# Fitting a helical minibinder to a ribbon-helix-helix protein

A surface that mixes hydrocarbon with charge poses a problem of compensation. Burying its nonpolar groups is favorable, but every polar group stripped of water in the process needs a new partner. The target here, a ribbon-helix-helix domain-containing protein from Alphaproteobacteria, offers such a surface: leucines, isoleucines and phenylalanines interspersed with arginines and glutamines.

Target sequence: MMCRILTRREHDRFLKVTRSIRIAGHSTSIRLEAAFWETLDDMATVEGVPRARLIEQLHYEAVERHGVATSLASMLRTVCLLYQQEKIRAAPSTAEAGLIRN

Starting binder, a 78-residue minibinder: SDIEDEVIDLLILVINFFSEILDAILNGDEEYDFTADMVRIVYEDIIKAAEEFEENEDIRELVKLLKYYYNQLMEAYQ

The predicted pose of the binder on its target:
Amino acid sequence: MMCRILTRREHDRFLKVTRSIRIAGHSTSIRLEAAFWETLDDMATVEGVPRARLIEQLHYEAVERHGVATSLASMLRTVCLLYQQEKIRAAPSTAEAGLIRN
Amino acid sequence: SDIEDEVIDLLILVINFFSEILDAILNGDEEYDFTADMVRIVYEDIIKAAEEFEENEDIRELVKLLKYYYNQLMEAYQ
């Protein structure tokens, strides 16, 4: 039964895609599901910056907080999931869309 | 509805994510480095969003699967 639900919704969105991103002068390979790359693109559009710049900013913010106990990929997945949850919470109100841009 | 579909898609992503973390812990994969607190935060947020749609059968089934992986993860972190 669960396999049917996952298969019914399964698209190329869950395929893992590897991209090379330059962070602080270092080339870093990041492997994420396509849905997370789409989420990062959406976040980057909202922030008005290129995706690579967004990822670099998220990386530095994670390092500064000393909460970086996870790989860059794991941190990006977490941020994407929290962003998507916030969008769902804001969907009933147009005014809440502004909070995402903070 | 669009919102229910978004909740379903997010549940599937979180389930896949928890499954990947569990596999990493059980295989001793050091590429994974994710805390129980981060897992709990993600879990609690999606459960709260899903509770508004408990009439949706697909969401109910996905929540069951998510709870299974969450419990497995919390046990693995002990």
């Amino acid at each position: 039964m669960m396999c049917r639900i996952l298969t019914r919704r399964e698209h190329d969105r869950f395929l893992k895609v590897t991209r090379s991103i330059r962070i602080a002068g270092h080339s870093t390979s990041i492997r994420l599901e396509a849905a997370f790359w789409e989420t990062l693109d959406d976040m980057a559009t909202v922030e008005g910056v290129p995706r690579a710049r967004l990822i670099e900013q998220l990386h530095y913010e994670a390092v500064e907080r000393h909460g970086v106990a996870t790989s860059l990929a794991s941190m990006l997945r977490t941020v994407c999931l929290l962003y998507q949850q916030e969008k769902i919470r804001a969907a009933p109100s147009t005014a809440e869309a502004g909070l995402i841009r903070n | 509805s669009d919102i229910e579909d978004e909740v379903i898609d997010l549940l599937i992503l979180v389930i896949n994510f928890f499954s990947e973390i569990l596999d990493a812990i059980l295989n001793g994969d050091e590429e994974y480095d994710f805390t129980a607190d981060m897992v709990r935060i993600v879990y609690e947020d999606i459960i709260k969003a899903a509770e508004e749609f408990e009439e949706n059968e697909d969401i109910r089934e996905l929540v069951k699967l998510l709870k299974y992986y969450y419990n497995q993860l919390m046990e693995a972190y002990q």

The binder initially lays its first helix across target F14, L81 and I88, while its second reaches L82 and Q85 and its third meets M2 and I5. Every structure and outcome here is a prediction model's assessment of the interface, and none is a laboratory measurement. Each trial edits the working design, the best so far, and is compared with it.

## Trial 1: E20D + A49L

With E20D + A49L, the binder ranks far higher. In helix 2, A49 only grazes target I88, whereas leucine reaches Q85, I88 and R89. In helix 1, the shorter D20 keeps the salt bridge to target K16 and remains near the like-charged E33. Added burial at 49 is a plausible explanation, although neither edit is tested alone. Both enter the working design.

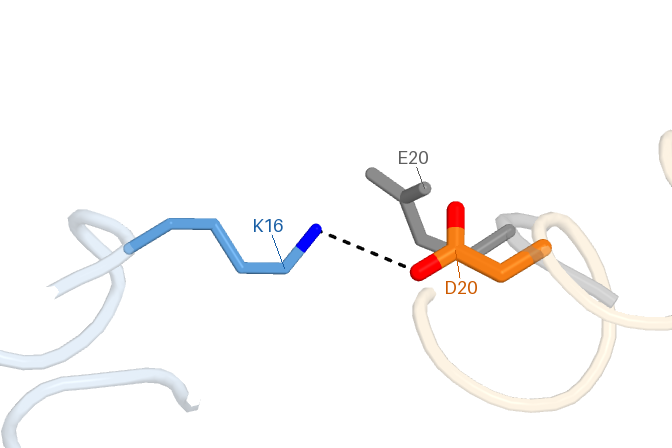
E20D beside target K16, with the old side chain gray, the new one orange and target residues blue. These views use one predicted model apiece and draw its polar contacts as dashes; the text goes by what most predictions agree on, which may be fewer bonds.

## Trial 2: F17Y

F17Y ranks far lower. In helix 1, F17 rests against target S74, R77 and L81. Tyrosine keeps these neighbors and hydrogen-bonds to S74, but binder D58 loses its salt bridge to target R8. The new bonding may not repay the cost of accommodating a hydroxyl, and phenylalanine stays.

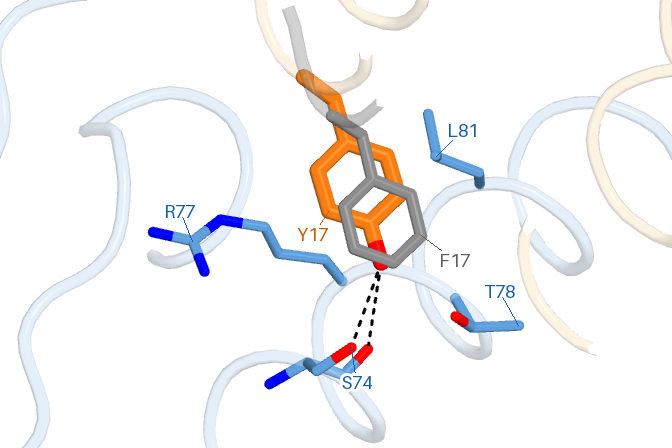
F17Y with target S74, R77, T78 and L81.

## Trial 3: I12L

I12L is computed to be unfavorable and is dropped. Both isomers touch target M2, L6 and F14 from helix 1, so their direct contacts do not explain the result. Nearby, binder D9 loses contact with F14, perhaps because moving the side-chain branch alters the local fit.

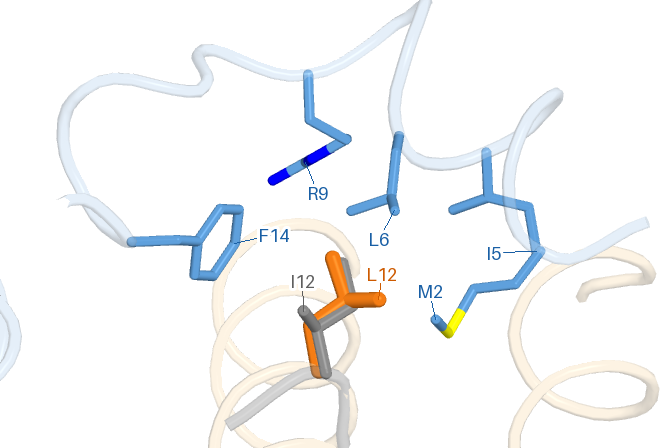
I12L among target M2, I5, L6, R9 and F14.

## Trial 4: L10F + E52F

The pair L10F + E52F ranks far lower and is set aside. In helix 1, F10 retains leucine's contacts with target L81, Q84 and Q85 and adds I88, but binder D5, D9 and I12 lose contacts. Position 52 in helix 2 has no consistent partner before or after. Crowding at 10 or an exposed ring at 52 could be responsible.

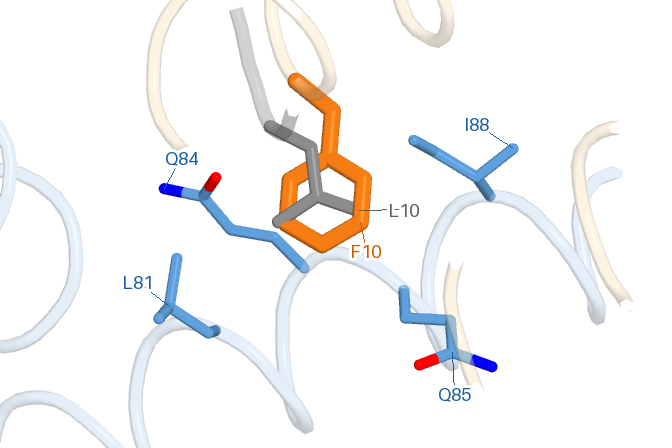
L10F with target L81, Q84, Q85 and I88.

## Trial 5: D58W

D58W is computed to be strongly unfavorable, so aspartate remains. From helix 3, D58 forms salt bridges with target R4 and R8 and touches I5. Tryptophan replaces that charge with a bulky ring, and the variant cannot be placed reliably on the target.

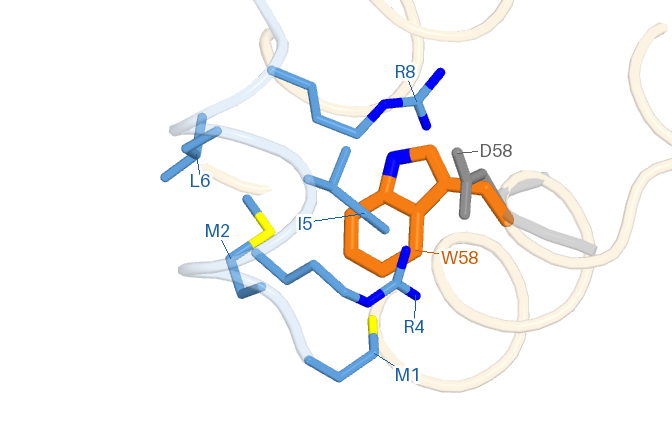
D58W, laid onto the earlier design's pose, near target M1, M2, R4, I5, L6 and R8.

## Trial 6: D58I

D58I ranks far lower too, again with an uncertain placement, and is discarded. Isoleucine is much smaller than tryptophan but equally unable to pair with target R4 and R8. The shared loss of negative charge is the likeliest explanation for both results.

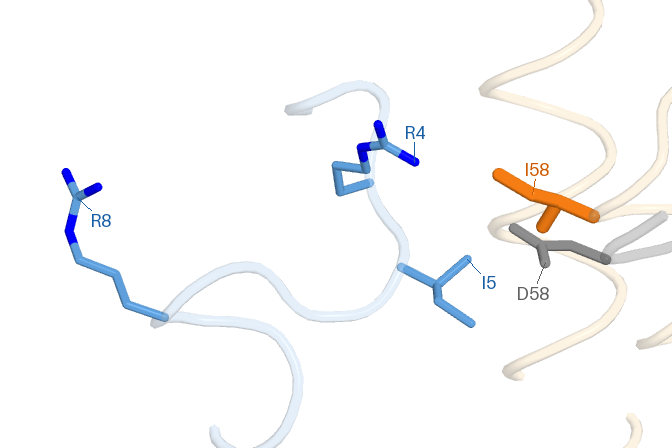
D58I near target R4, I5 and R8.

## Trial 7: L49N

With L49N, the design ranks far lower. Asparagine trades leucine's contacts with target Q85, I88 and R89 for a hydrogen bond to the Q85 backbone, and the binder shifts. The residues are similar in size, which suggests that nonpolar character matters here. Leucine is kept.

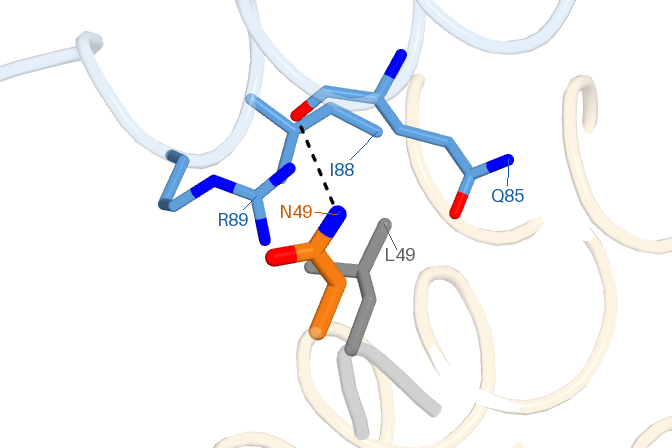
L49N beside target Q85, I88 and R89.

## Trial 8: F34L

F34L is computed to be favorable and joins the working design. In the loop after helix 1, F34 lies against target S74 and T78, while leucine merely brushes T78. Binder I46 also loses contact with target Q85. These losses do not explain the gain, though a smaller side chain may let the loop settle more easily.

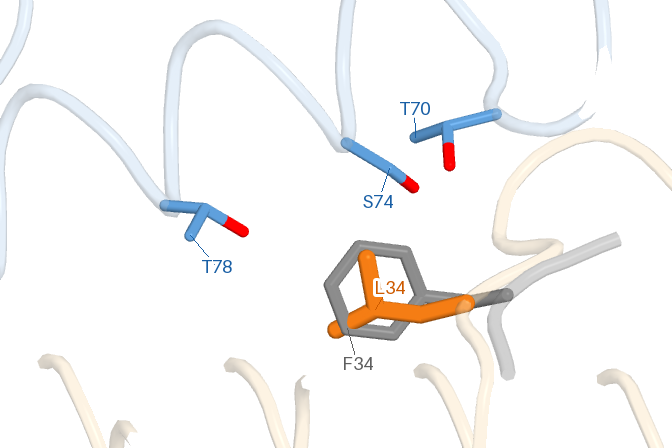
F34L near target T70, S74 and T78.

## Trial 9: I12T + E31K + L62F

Together, I12T + E31K + L62F rank lower and are not retained. Threonine keeps target F14 but loses M2 and L6. In the loop, K31 lacks the backbone hydrogen bond that E31 makes to target S71, and in helix 3, F62 gives up leucine's contact with I5. Any of these losses could contribute.

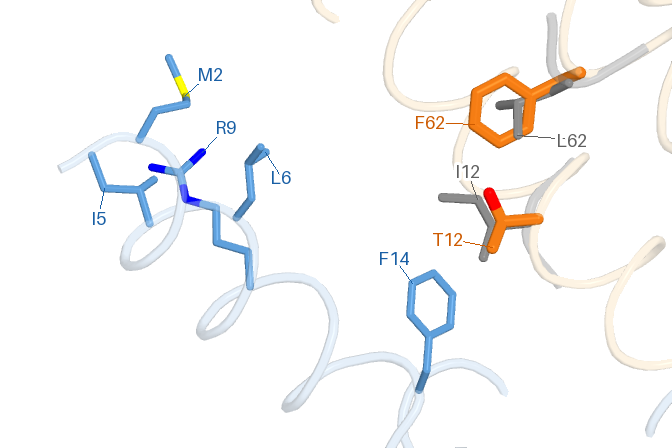
I12T and L62F with target M2, I5, L6, R9 and F14.

## Trial 10: F17Y + L49S + E55V

The combination F17Y + L49S + E55V is computed to be unfavorable and is dropped. Y17 hydrogen-bonds to target T78 and the S74 backbone. S49 bonds to Q85 but gives up I88 and R89, while loop position 55 has no regular partner either way. The binder shifts, and its D5 loses the salt bridge to target R9. Once more, added hydrogen bonds bring no net benefit.

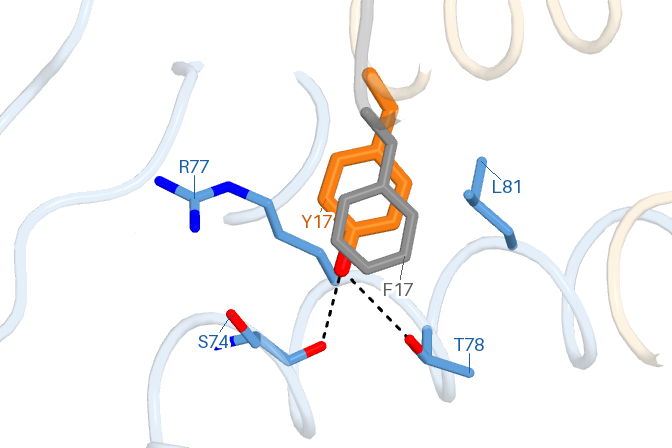
F17Y with target S74, R77, T78 and L81.

## Trial 11: I12V + L13V + L65I

I12V + L13V + L65I ranks lower, leaving the working design intact. V12 exchanges target M2 for R9. Its neighbor V13 keeps F14 and F36 but no longer reaches E33 and A35. In helix 3, I65 touches target C3 in place of M1 and M2. The shorter valines may fill their patch less well, but their effect is not isolated.

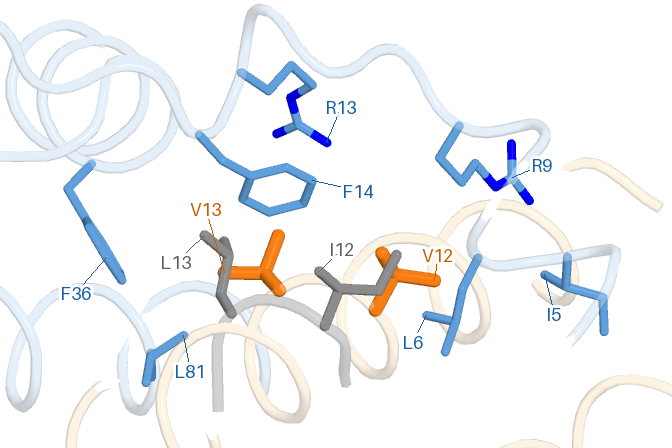
L13V and I12V with target I5, L6, R9, R13, F14, F36 and L81.

## Trial 12: V7W + D9W

The helix 1 edits V7W + D9W are computed to be strongly unfavorable, and neither is kept. W7 touches target I88, as valine does. W9 contacts target E10, R13 and F14 but forfeits aspartate's salt bridges to R9 and R13. Lost charge pairing, added bulk or both may account for the decline.

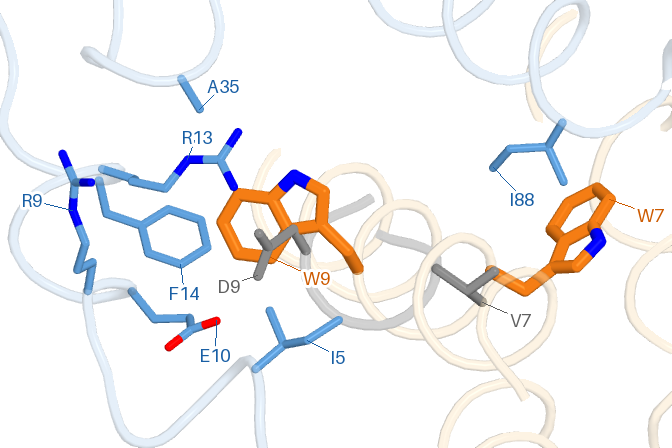
D9W and V7W with target I5, R9, E10, R13, F14, A35 and I88.

## Trial 13: F17L

F17L ranks far lower, so phenylalanine stays. Its ring spans target S74, R77, T78 and L81, whereas leucine retains only R77. Alongside the tyrosine result, this suggests a site that needs a broad ring without a polar tip.

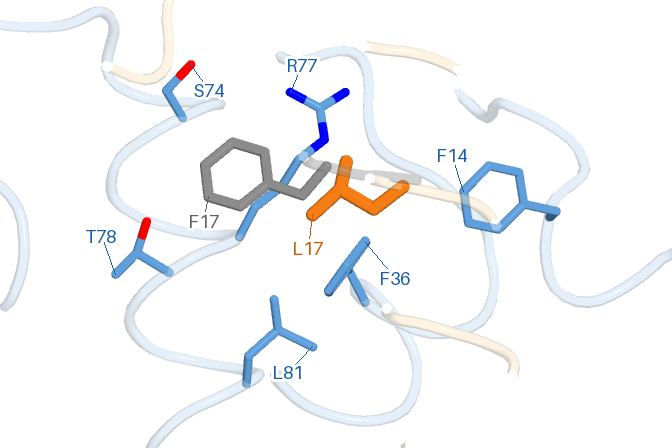
F17L with target F14, F36, S74, R77, T78 and L81.

## Trial 14: F53L + E55D

F53L + E55D leaves the ranking about the same and is not adopted. In helix 2, F53 skims target T94, while leucine has no lasting contact. Neither acid at 55 engages the target consistently. Both positions appear peripheral.

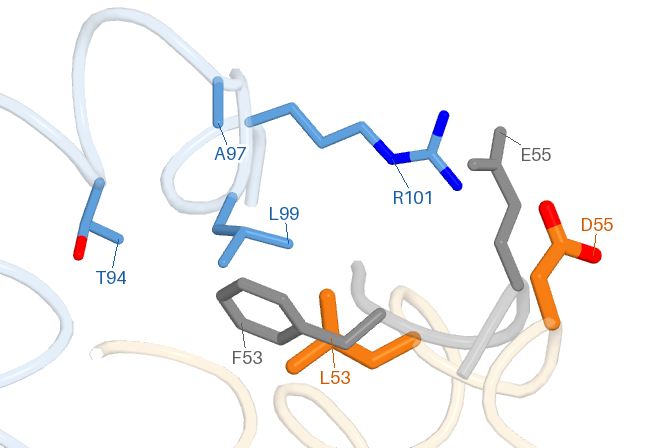
F53L and E55D with target T94, A97, L99 and R101.

## Trial 15: E4Q + E61I

E4Q + E61I is computed to be roughly neutral, and the working design stands. Position 4 in helix 1 has no stable partner in either form. In helix 3, I61 keeps target M1 and exchanges a salt bridge to R4 for contact with I5. Charge therefore seems more dispensable at 61 than at 58.

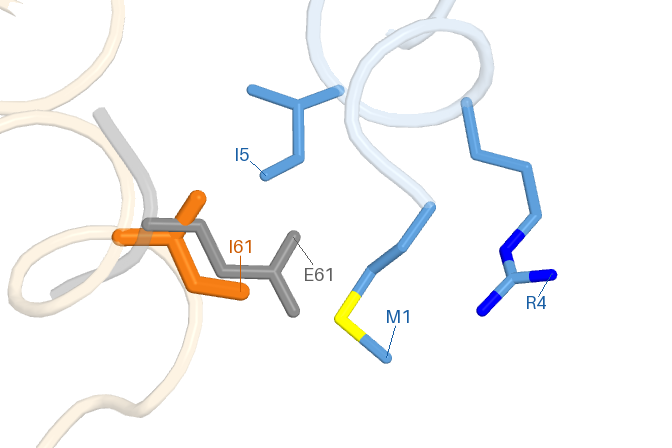
E61I beside target M1, R4 and I5.

## Trial 16: F17M + L34Y

With F17M + L34Y, the binder ranks far lower, and both edits are discarded. Methionine keeps target R77 and L81 but loses S74 and T78. Y34 hydrogen-bonds to T78 and the S74 backbone, while binder D9 loses its salt bridge to target R13. The result fits the earlier preferences at 17 and 34 without separating them.

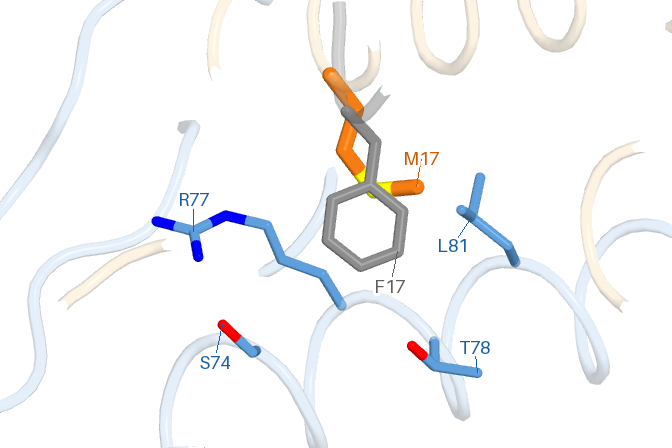
F17M with target S74, R77, T78 and L81.

## Trial 17: D33A + M38E + F53Y

D33A + M38E + F53Y ranks higher and is carried forward. In the loop, alanine gives up aspartate's faint contacts with target A69, T70, S71 and S74. In helix 2, position 38 trades a slight touch on T78 for one on H66, and Y53 leaves T94. Elsewhere, binder L10, D45 and I46 gain contacts with target I88, L82 and L81, respectively. Better seating of the helices may explain the gain, but no single edit can be credited.

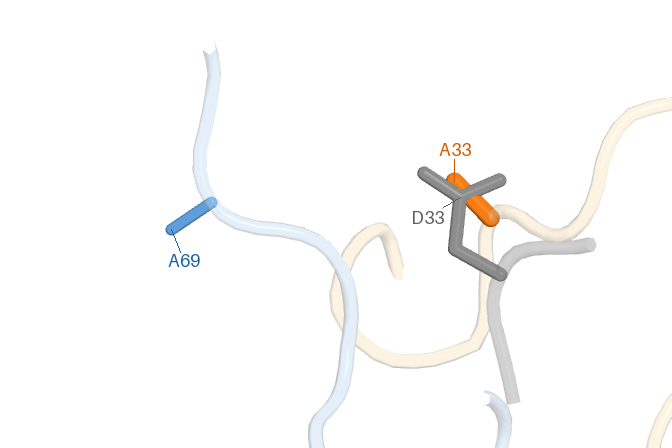
D33A near target A69.

## What this target wants from a binder

The best design carries E20D + D33A + F34L + M38E + A49L + F53Y. It ranks far higher than the start and has a confidently predicted interface, although real binding is unknown.

Final sequence: SDIEDEVIDLLILVINFFSDILDAILNGDEEYALTADEVRIVYEDIIKLAEEYEENEDIRELVKLLKYYYNQLMEAYQ

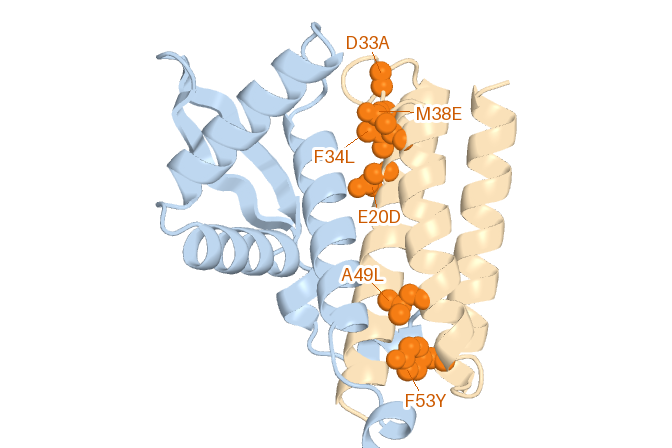
The final complex, with the target pale blue, the binder pale orange and side chains that differ from the start as orange spheres.

The predictions favor a closely fitted nonpolar center. The clearest preferences are for binder F17 against target R77 and L81, L49 against Q85, I88 and R89, and I12 against L6 and F14. Binder L10 and L13 extend this surface, though the evidence for them comes from combined edits.

Around that center, the predictions favor acids facing the target's basic residues, especially binder D58 opposite R4 and R8. In the final model, binder D5 also pairs with target R9, D9 with R9 and R13, and D20 with K16 and R77. Loop position 34 fares better with leucine than with phenylalanine, while positions 4, 53, 55 and 61 appear tolerant of the changes tried.

The predictions argue against removing the charge at 58, replacing the phenylalanine at 17, or trading nonpolar contact at 49 for a hydrogen bond. They also give no support to adding bulky rings along helix 1.